# Fitting a nanobody to a PTS sugar transporter subunit IIA

The starting design is a nanobody that sits against helices and loops of its target, a PTS sugar transporter subunit IIA from Lactobacillaceae. All structures and binding effects described here come from computation, not from measurement.

Target sequence: MTTKQHQVKKDKFQERLLTFFDSDNFVRSTNLNDINQIFDTVSYNFERQGVVQSDFKKRLYQREKMSSTAFGRIAIPYSLDISAQKSKGFIIINPHGIKWSDNNEVYLVIALAIDPNNKQLFREVFDELSDVVTDINNVTELIKCKNYSEFIVKLVELL

Starting nanobody: EVQLVESGGGLVQTGDSLRLSCAASGSTIRAKQMAWFRQAPGKQRELVARVIGKDFIDYADFAKVRFTISRDTAKQTVYLQMSSLRPEDTAVYYCAVLQDLTFYWGQGTQVTVSS

Predicted complex (target, then binder):
Amino acid sequence: MTTKQHQVKKDKFQERLLTFFDSDNFVRSTNLNDINQIFDTVSYNFERQGVVQSDFKKRLYQREKMSSTAFGRIAIPYSLDISAQKSKGFIIINPHGIKWSDNNEVYLVIALAIDPNNKQLFREVFDELSDVVTDINNVTELIKCKNYSEFIVKLVELL
Amino acid sequence: EVQLVESGGGLVQTGDSLRLSCAASGSTIRAKQMAWFRQAPGKQRELVARVIGKDFIDYADFAKVRFTISRDTAKQTVYLQMSSLRPEDTAVYYCAVLQDLTFYWGQGTQVTVSS
């Protein structure tokens, strides 16, 4: 991949990230210490925003029961039924750690709501997001971000 | 579509080893996770082991010491090496691939461990 091709890839990624994420769905807090508090926060905000219907917390737990959505220092919870009204992500960082369902501790959570009528945006964002966050060194850098703008910039830099 | 075929199951005695294989056909280029699950009679299907991304490997507690997951990406094949088998390991073992947050399952291979 040439330098110019790589920069075009980064520009497209940033454009898609800004559509999928927003600053209202970013939290950095040392008070969100376990999966239940994370799911409460995500569900309250996504339901209030009309992103998902009621019972989203239950659906997140239903997926979690199949196998943990945590790996390394990050969790990526979602629901299997893919029935959101909008495709959106919710970012939570706690640098002190979050107790997850599998006794692992994570420091970054990216919760996903997936609109079945816009699967292509989700696939394009998730493909490149996955390339970034399946590297533990990248996740360690993302945990250091203090706010939404820093997080988005860092994601693009790490692509 | 991804199609998965498990092999390597059978009847063995306590203490024996088995190696399970799962051959994938179709494209797995977008698969972010490959896994083994198992289901004993009357029980819920449970994770045994998984590989996520390049090299993250995770095991259920019962499998951490006795089982090893590995893969051969060139052959699109994932393996489960099971050692020191016990009667409670008796189950149908399923291969799974997670692609675009969708699970694709094989049809399973029976492992039976006699005392």

Residues are numbered sequentially along each chain, not by an antibody scheme, and every mutation is in the binder.

In the binder's CDR1 loop, Arg30 and Lys32 form salt bridges with target Asp127 and Asp131, respectively. In CDR2, Arg50 hydrogen-bonds to the backbone of target Ser68 and Ala70, while Ile52 and Phe56 lean on target Phe71. Framework residue Leu47 rests against target Ser67. In CDR3, Asp100 pairs with target Arg123, Leu101 lies among target Tyr78, Phe122 and Phe126, and Phe103 covers target Arg63 and Met66.

Each round mutates the parent, meaning the best design so far, and is judged against it.

## CDR2 and CDR3 against the target's aromatic residues

Problem 1. How does the starting design respond to Arg50Asn, Phe56Leu and Leu101Phe?

Solution. It ranks far lower, and the mutations are dropped. The variant cannot be placed reliably on the target, so only the old contacts offer clues. Asparagine may be too short for the backbone hydrogen bonds of Arg50, leucine removes a ring from beside target Phe71, and phenylalanine may crowd the aromatic site around binder Leu101.

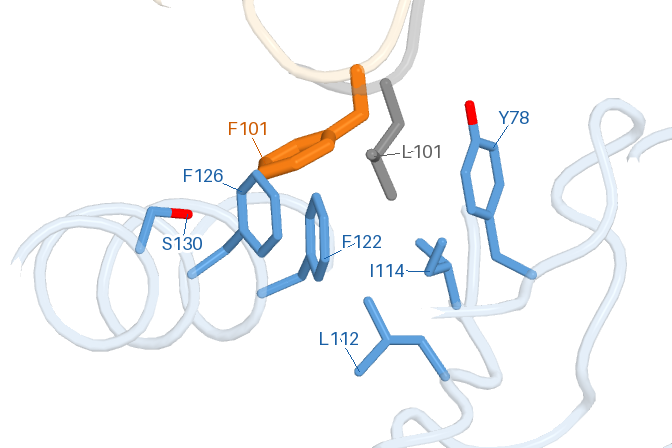
Leu101Phe is laid onto the parent's pose, with the old side chain gray, the new one orange, and target residues including Tyr78, Phe122 and Phe126 blue. The close-ups each come from a single predicted structure, whose polar contacts are dashed; the text counts only contacts that most of the models share.

Problem 2. What follows from Leu98Glu, Leu101Ser and Phe103Ile, all in CDR3?

Solution. Predicted affinity decreases sharply, and the parent stays. Again the model finds no trustworthy placement. Serine probably leaves bare the target rings that Leu101 covers, and isoleucine offers target Arg63 and Met66 less surface than Phe103 does. Glutamate adds a charge where Leu98 only grazes target Arg63 and Tyr78.

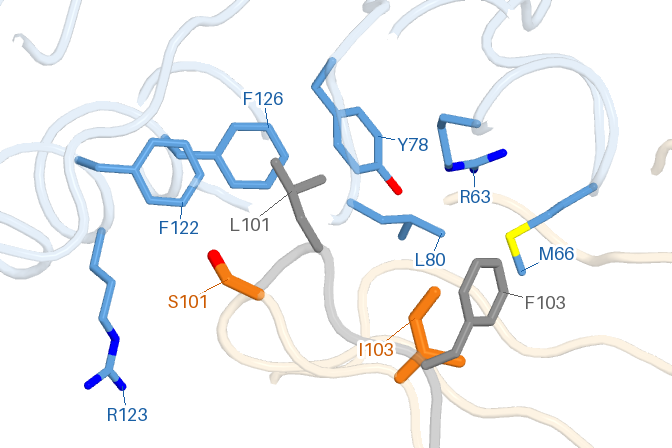
Leu101Ser and Phe103Ile are overlaid on the parent's pose near target Arg63, Met66, Tyr78 and Phe122.

## CDR1 and the surroundings of target Phe71

Problem 3. Where does a variant with Arg30Lys and Phe56Tyr rank?

Solution. It ranks about level with the parent, which is retained. Lys30 gives up the salt bridge to target Asp127 but also escapes the nearby positive charge of target Arg123. Tyr56 keeps the ring against target Phe71 and Gly72 and hydrogen-bonds to the latter's backbone, while the backbone of binder Leu101 gains a hydrogen bond to target Tyr78. These changes may be small or may cancel.

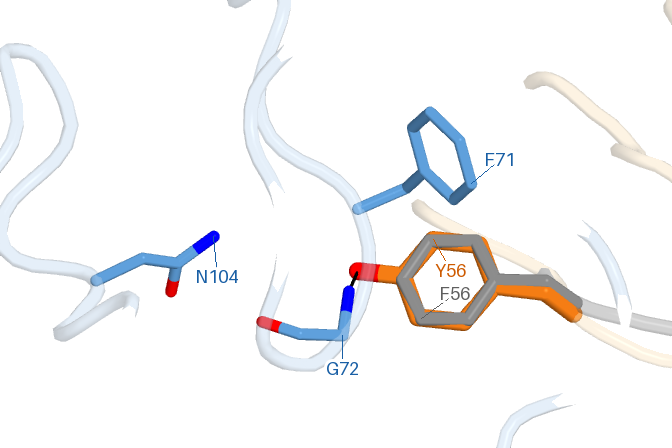
Phe56Tyr appears beside target Phe71, Gly72 and Asn104.

Problem 4. What do Lys32Phe in CDR1 and Ile52Val in CDR2 do together?

Solution. They are predicted to boost binding, and this variant becomes the parent. Lys32 touches target Ser130 and pairs with Asp131, whereas Phe32 trades that salt bridge for packing across target Phe71, Phe126, Ser130 and Thr134. Val52 still meets target Phe71, and binder Phe103 now reaches target Leu80. Binder Arg30 also no longer sits close to target Arg123.

Burying a largely nonpolar patch can be worth more than a salt bridge exposed to water. That makes Phe32 a plausible contributor, although this round does not separate it from Val52.

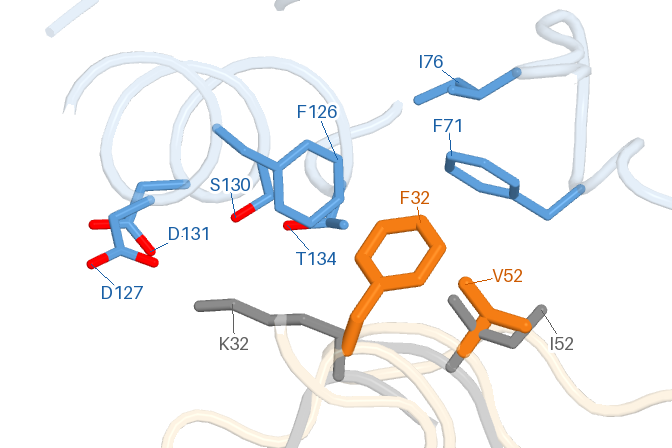
Lys32Phe and Ile52Val are shown with target Phe71, Phe126, Ser130, Asp131 and Thr134.

Problem 5. How does this parent fare with Arg30Lys, Lys54Gly and Phe56Tyr?

Solution. Predicted affinity is essentially unchanged, so none is kept. In the parent, Arg30 bridges target Asp127 and Asp131 and hydrogen-bonds to the Asp127 backbone; Lys30 keeps only the Asp131 bridge. Position 54 makes no lasting contact either way. Tyr56 preserves the ring's packing and adds a hydrogen bond to target Asn104, with no evident net benefit.

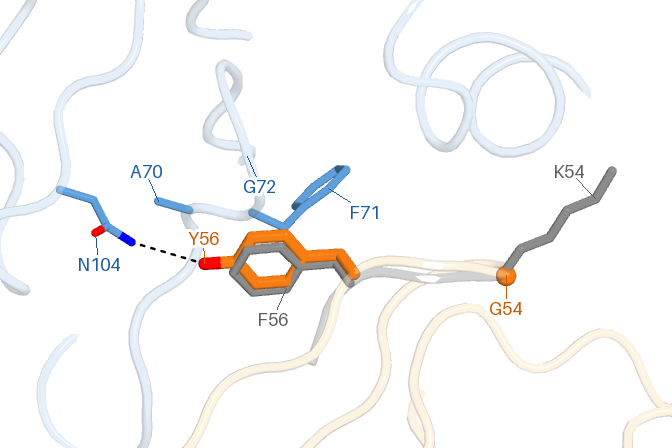
Phe56Tyr and Lys54Gly are drawn with target Ala70, Phe71, Gly72 and Asn104.

## Across the binding loops, from target Phe71 to Phe126

Problem 6. What is the effect of Val52Leu, Asp100Asn and Leu101Pro?

Solution. The variant ranks far worse and is discarded. Leu52 still touches target Phe71. Asn100 loses the salt bridge to target Arg123 but hydrogen-bonds to Tyr78 and meets Phe122 and Phe126. Pro101 keeps target Tyr78, Ile114 and Phe122, exchanging Phe126 for Ile82. The contacts alone do not explain so large a fall; proline may strain CDR3 by restricting its backbone.

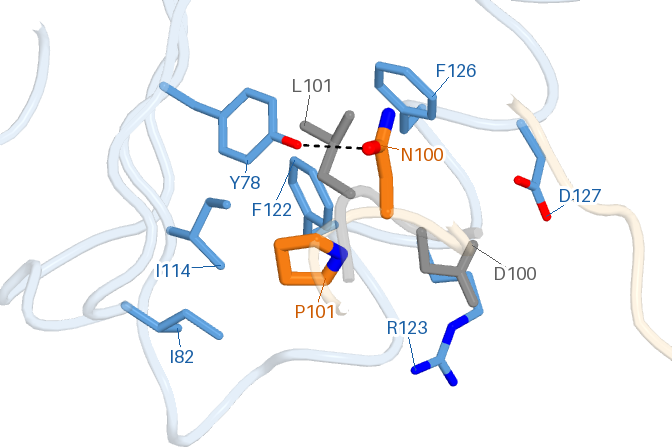
Leu101Pro and Asp100Asn appear among target Tyr78, Phe122, Arg123 and Phe126.

Problem 7. How do Phe56Trp and Asp58Arg, both in CDR2, affect the ranking?

Solution. It hardly moves, and the parent stands. The larger ring of Trp56 covers the same target residues, Phe71 and Gly72. Arg58 removes a negative charge from near target Asp102 but finds no steady partner, which suggests that this repulsion costs little.

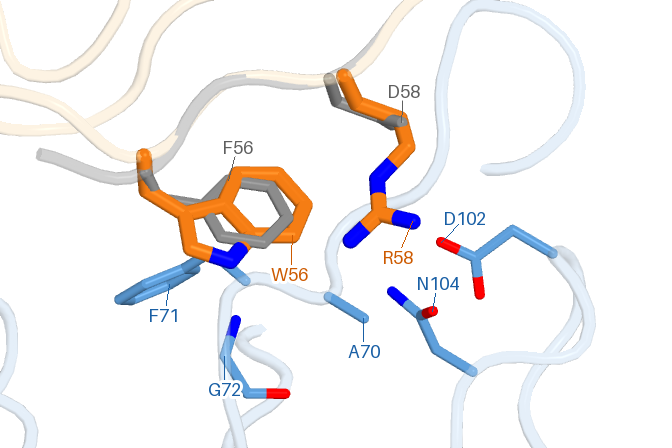
Phe56Trp and Asp58Arg are shown near target Phe71, Gly72 and Asp102.

Problem 8. What happens with Phe32Ser and Gly53Pro?

Solution. Predicted affinity decreases greatly, so neither carries forward. Ser32 loses the ring's hold on target Phe71, Phe126, Ser130 and Thr134, and Pro53 loses glycine's faint touch on Thr134. A new hydrogen bond from the binder's Leu101 backbone to target Tyr78 does not compensate. The result fits an important role for Phe32, though proline could also distort CDR2.

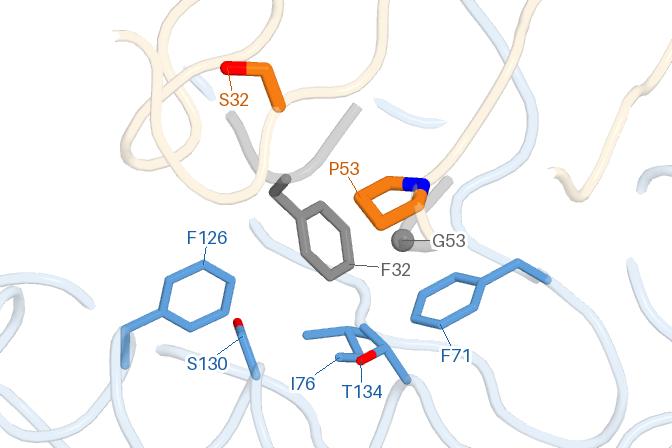
Phe32Ser and Gly53Pro are drawn with target Phe71, Phe126, Ser130 and Thr134.

## CDR3 and its CDR2 partners

Problem 9. Where do Gly53Gln, Leu98His and Phe103Lys leave the design?

Solution. It ranks far below the parent and is set aside. No dependable bound structure emerges. In the parent, Phe103 lies against target Arg63, Met66 and Leu80, so lysine would bring a positive charge next to an arginine and nonpolar side chains. Gly53 and Leu98 only skim the target, but their replacements could alter loop shape.

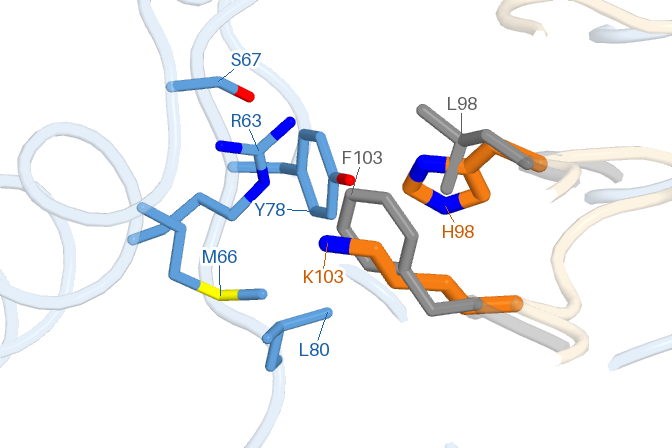
Phe103Lys and Leu98His are superimposed on the parent's pose beside target Arg63, Met66, Tyr78 and Leu80.

Problem 10. What is predicted for Arg50Phe, Leu101Tyr and Phe103Met?

Solution. They are predicted to diminish binding severely, and the parent remains. The variant's position is too uncertain to read new contacts. Phenylalanine cannot reproduce the side-chain hydrogen bonds from Arg50 to target Ser68 and Ala70. Tyr101 would push extra bulk and a hydroxyl into a nonpolar site, and Met103 replaces a flat ring with a flexible chain. Any of these could contribute.

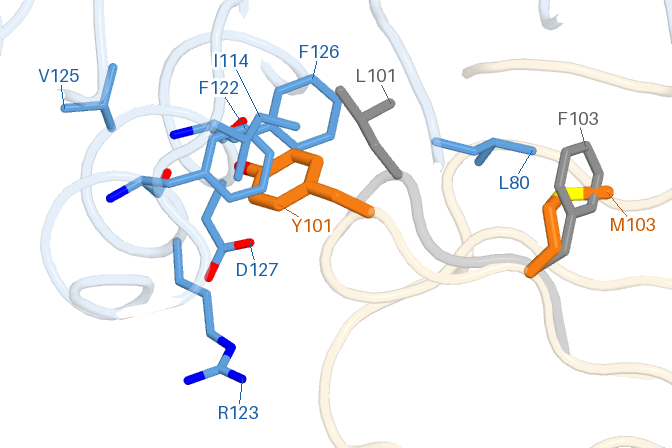
Leu101Tyr and Phe103Met are placed on the parent's pose with target Leu80, Ile114, Phe122 and Phe126.

Problem 11. How does the combination of Phe56Glu, Asp100Gly and Leu101Met compare with the parent?

Solution. It ranks much worse and is not adopted. Glu56 hydrogen-bonds to the backbone of target Gly72 but no longer covers Phe71. Gly100 forfeits the salt bridge and merely brushes target Phe122 and Arg123. Met101 keeps leucine's partners and extends to target Ile76 and Leu112, while binder Phe37 meets target Met66. The losses at 56 and 100 may outweigh these additions, or methionine may fit less well despite its reach.

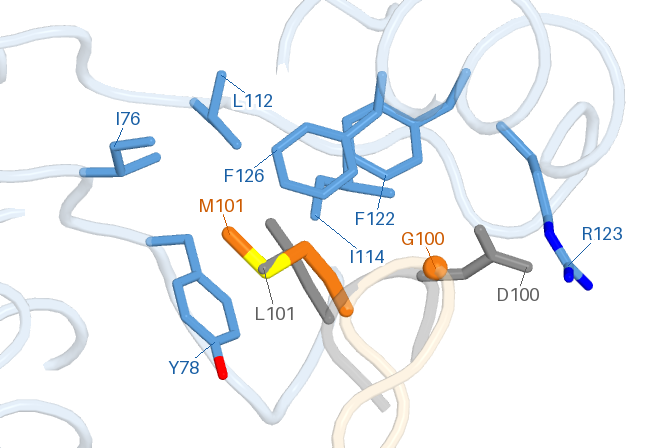
Leu101Met and Asp100Gly appear with target Ile76, Tyr78, Leu112, Phe122 and Arg123.

Problem 12. What comes of Phe56Tyr, Leu98Ile and Asp100Tyr?

Solution. Predicted affinity increases, and all three pass into a new parent. Asp100 pairs with target Arg123 but lies near the like-charged Asp127. Tyr100 instead spreads over target Phe122, Arg123, Phe126 and Asp127 and hydrogen-bonds to Asp127, so a repelling neighbour becomes a partner.

Tyr56 still rests on target Phe71 and Gly72, and Ile98 only grazes target Arg63 and Tyr78, as leucine does. The contacts therefore point toward position 100, but no variant tests it alone.

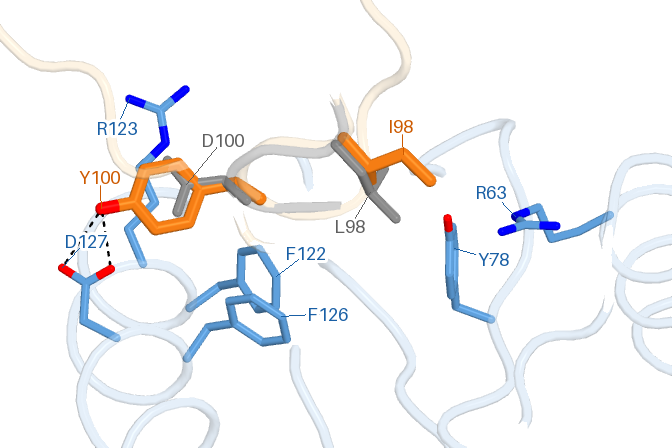
Asp100Tyr and Leu98Ile are shown with target Arg63, Tyr78, Phe122, Arg123, Phe126 and Asp127.

## The charged rim and the aromatic centre

Problem 13. How does this parent respond to Arg30Lys, Ile57Thr and Thr102Glu?

Solution. The ranking is about the same, and the parent is kept. Lys30 retains the bridge to target Asp131 but loses Asp127, while Glu102 in CDR3 gains a salt bridge to target Lys119. Position 57 has no stable contact before or after. Exchanging one charge pair for another seems to make little difference.

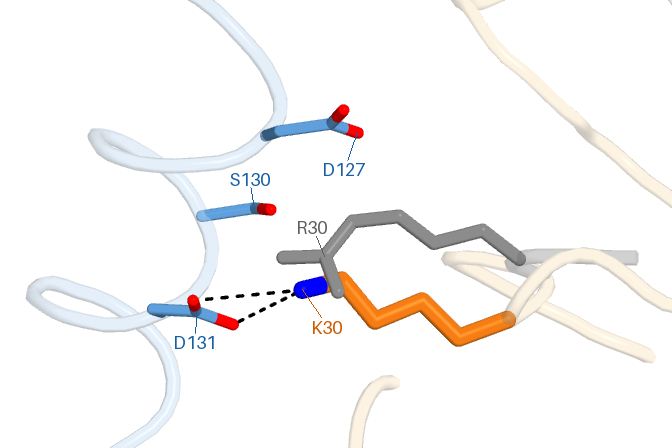
Arg30Lys is drawn beside target Asp127, Ser130 and Asp131.

Problem 14. What if Arg30Lys comes with Asp58Ala?

Solution. Predicted affinity holds roughly steady, and neither is adopted. Lys30 again pairs only with target Asp131. Ala58 removes the negative charge near target Asp102, which now forms a salt bridge with binder Arg50. This may offset the lost Asp127 contacts, or both effects may be minor.

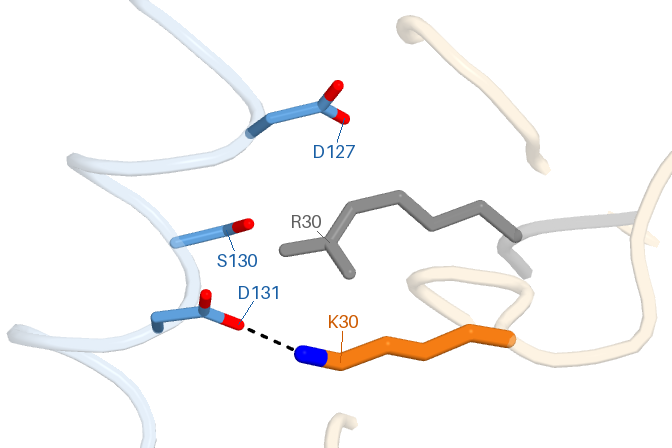
Arg30Lys appears with target Asp127, Ser130 and Asp131.

Problem 15. What results from Val52Trp and Leu101Trp?

Solution. The pair is predicted to diminish binding greatly, so the parent stays. Trp52 reaches beyond target Phe71 to Ile76 and Thr134. Trp101 adds target Ile82, Lys119 and Arg123 but loses Phe126. Elsewhere, binder Phe32 comes off target Phe71 and Thr134, binder Arg50 shifts its packing from target Ser68 to Phe71, and binder Gln33 and Phe37 pick up contacts. The bulky rings appear to rearrange the interface at the expense of its existing fit.

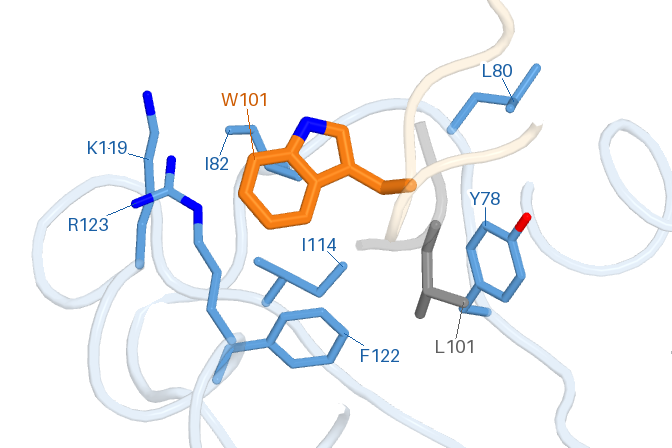
Leu101Trp is shown among target Tyr78, Ile82, Ile114, Lys119, Phe122 and Arg123.

## The whole interface

The best design is the one from round 12. It carries Lys32Phe, Ile52Val, Phe56Tyr, Leu98Ile and Asp100Tyr, ranks far higher than the start, and has a confidently predicted interface.

Final nanobody: EVQLVESGGGLVQTGDSLRLSCAASGSTIRAFQMAWFRQAPGKQRELVARVVGKDYIDYADFAKVRFTISRDTAKQTVYLQMSSLRPEDTAVYYCAVIQYLTFYWGQGTQVTVSS

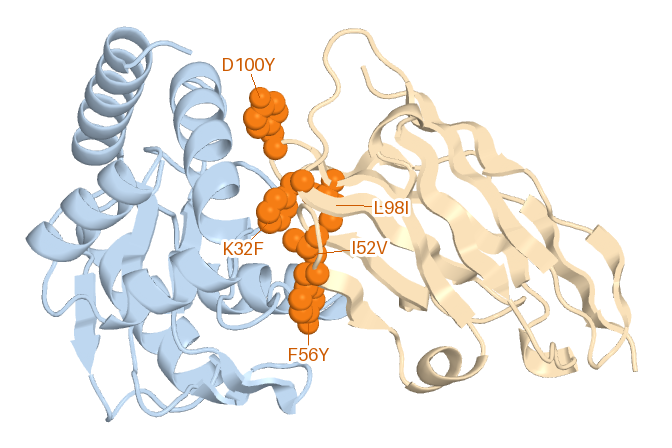
The final complex shows the target in pale blue and the binder in pale orange, with side chains that differ from the start as orange spheres.

The predictions favor a binder that covers the target's aromatic surface, formed by Phe71, Tyr78, Phe122 and Phe126, with well-fitted, largely nonpolar side chains. That means phenylalanine at binder position 32, the small valine at 52, and tyrosine at 100, where it can also hydrogen-bond to target Asp127. They favor keeping Leu101 among the rings, Phe103 against target Arg63, Met66 and Leu80, and Arg50 on the target's loop backbone.

Binder position 56 accepts phenylalanine, tyrosine or tryptophan. The changes tried at binder positions 30, 54, 57, 58 and 102 leave the ranking about level, even when salt bridges are added.

The predictions disfavor variants that replace Arg50 or Leu101, remove the ring at 32, 56 or 103, put tryptophan at 52, or introduce proline at 53 or 101. Because these mutations always come in combinations, each warning is an inference. The most repeated one concerns Leu101: every variant that replaces it ranks far lower, whether the new side chain is smaller, larger or touches more of the target.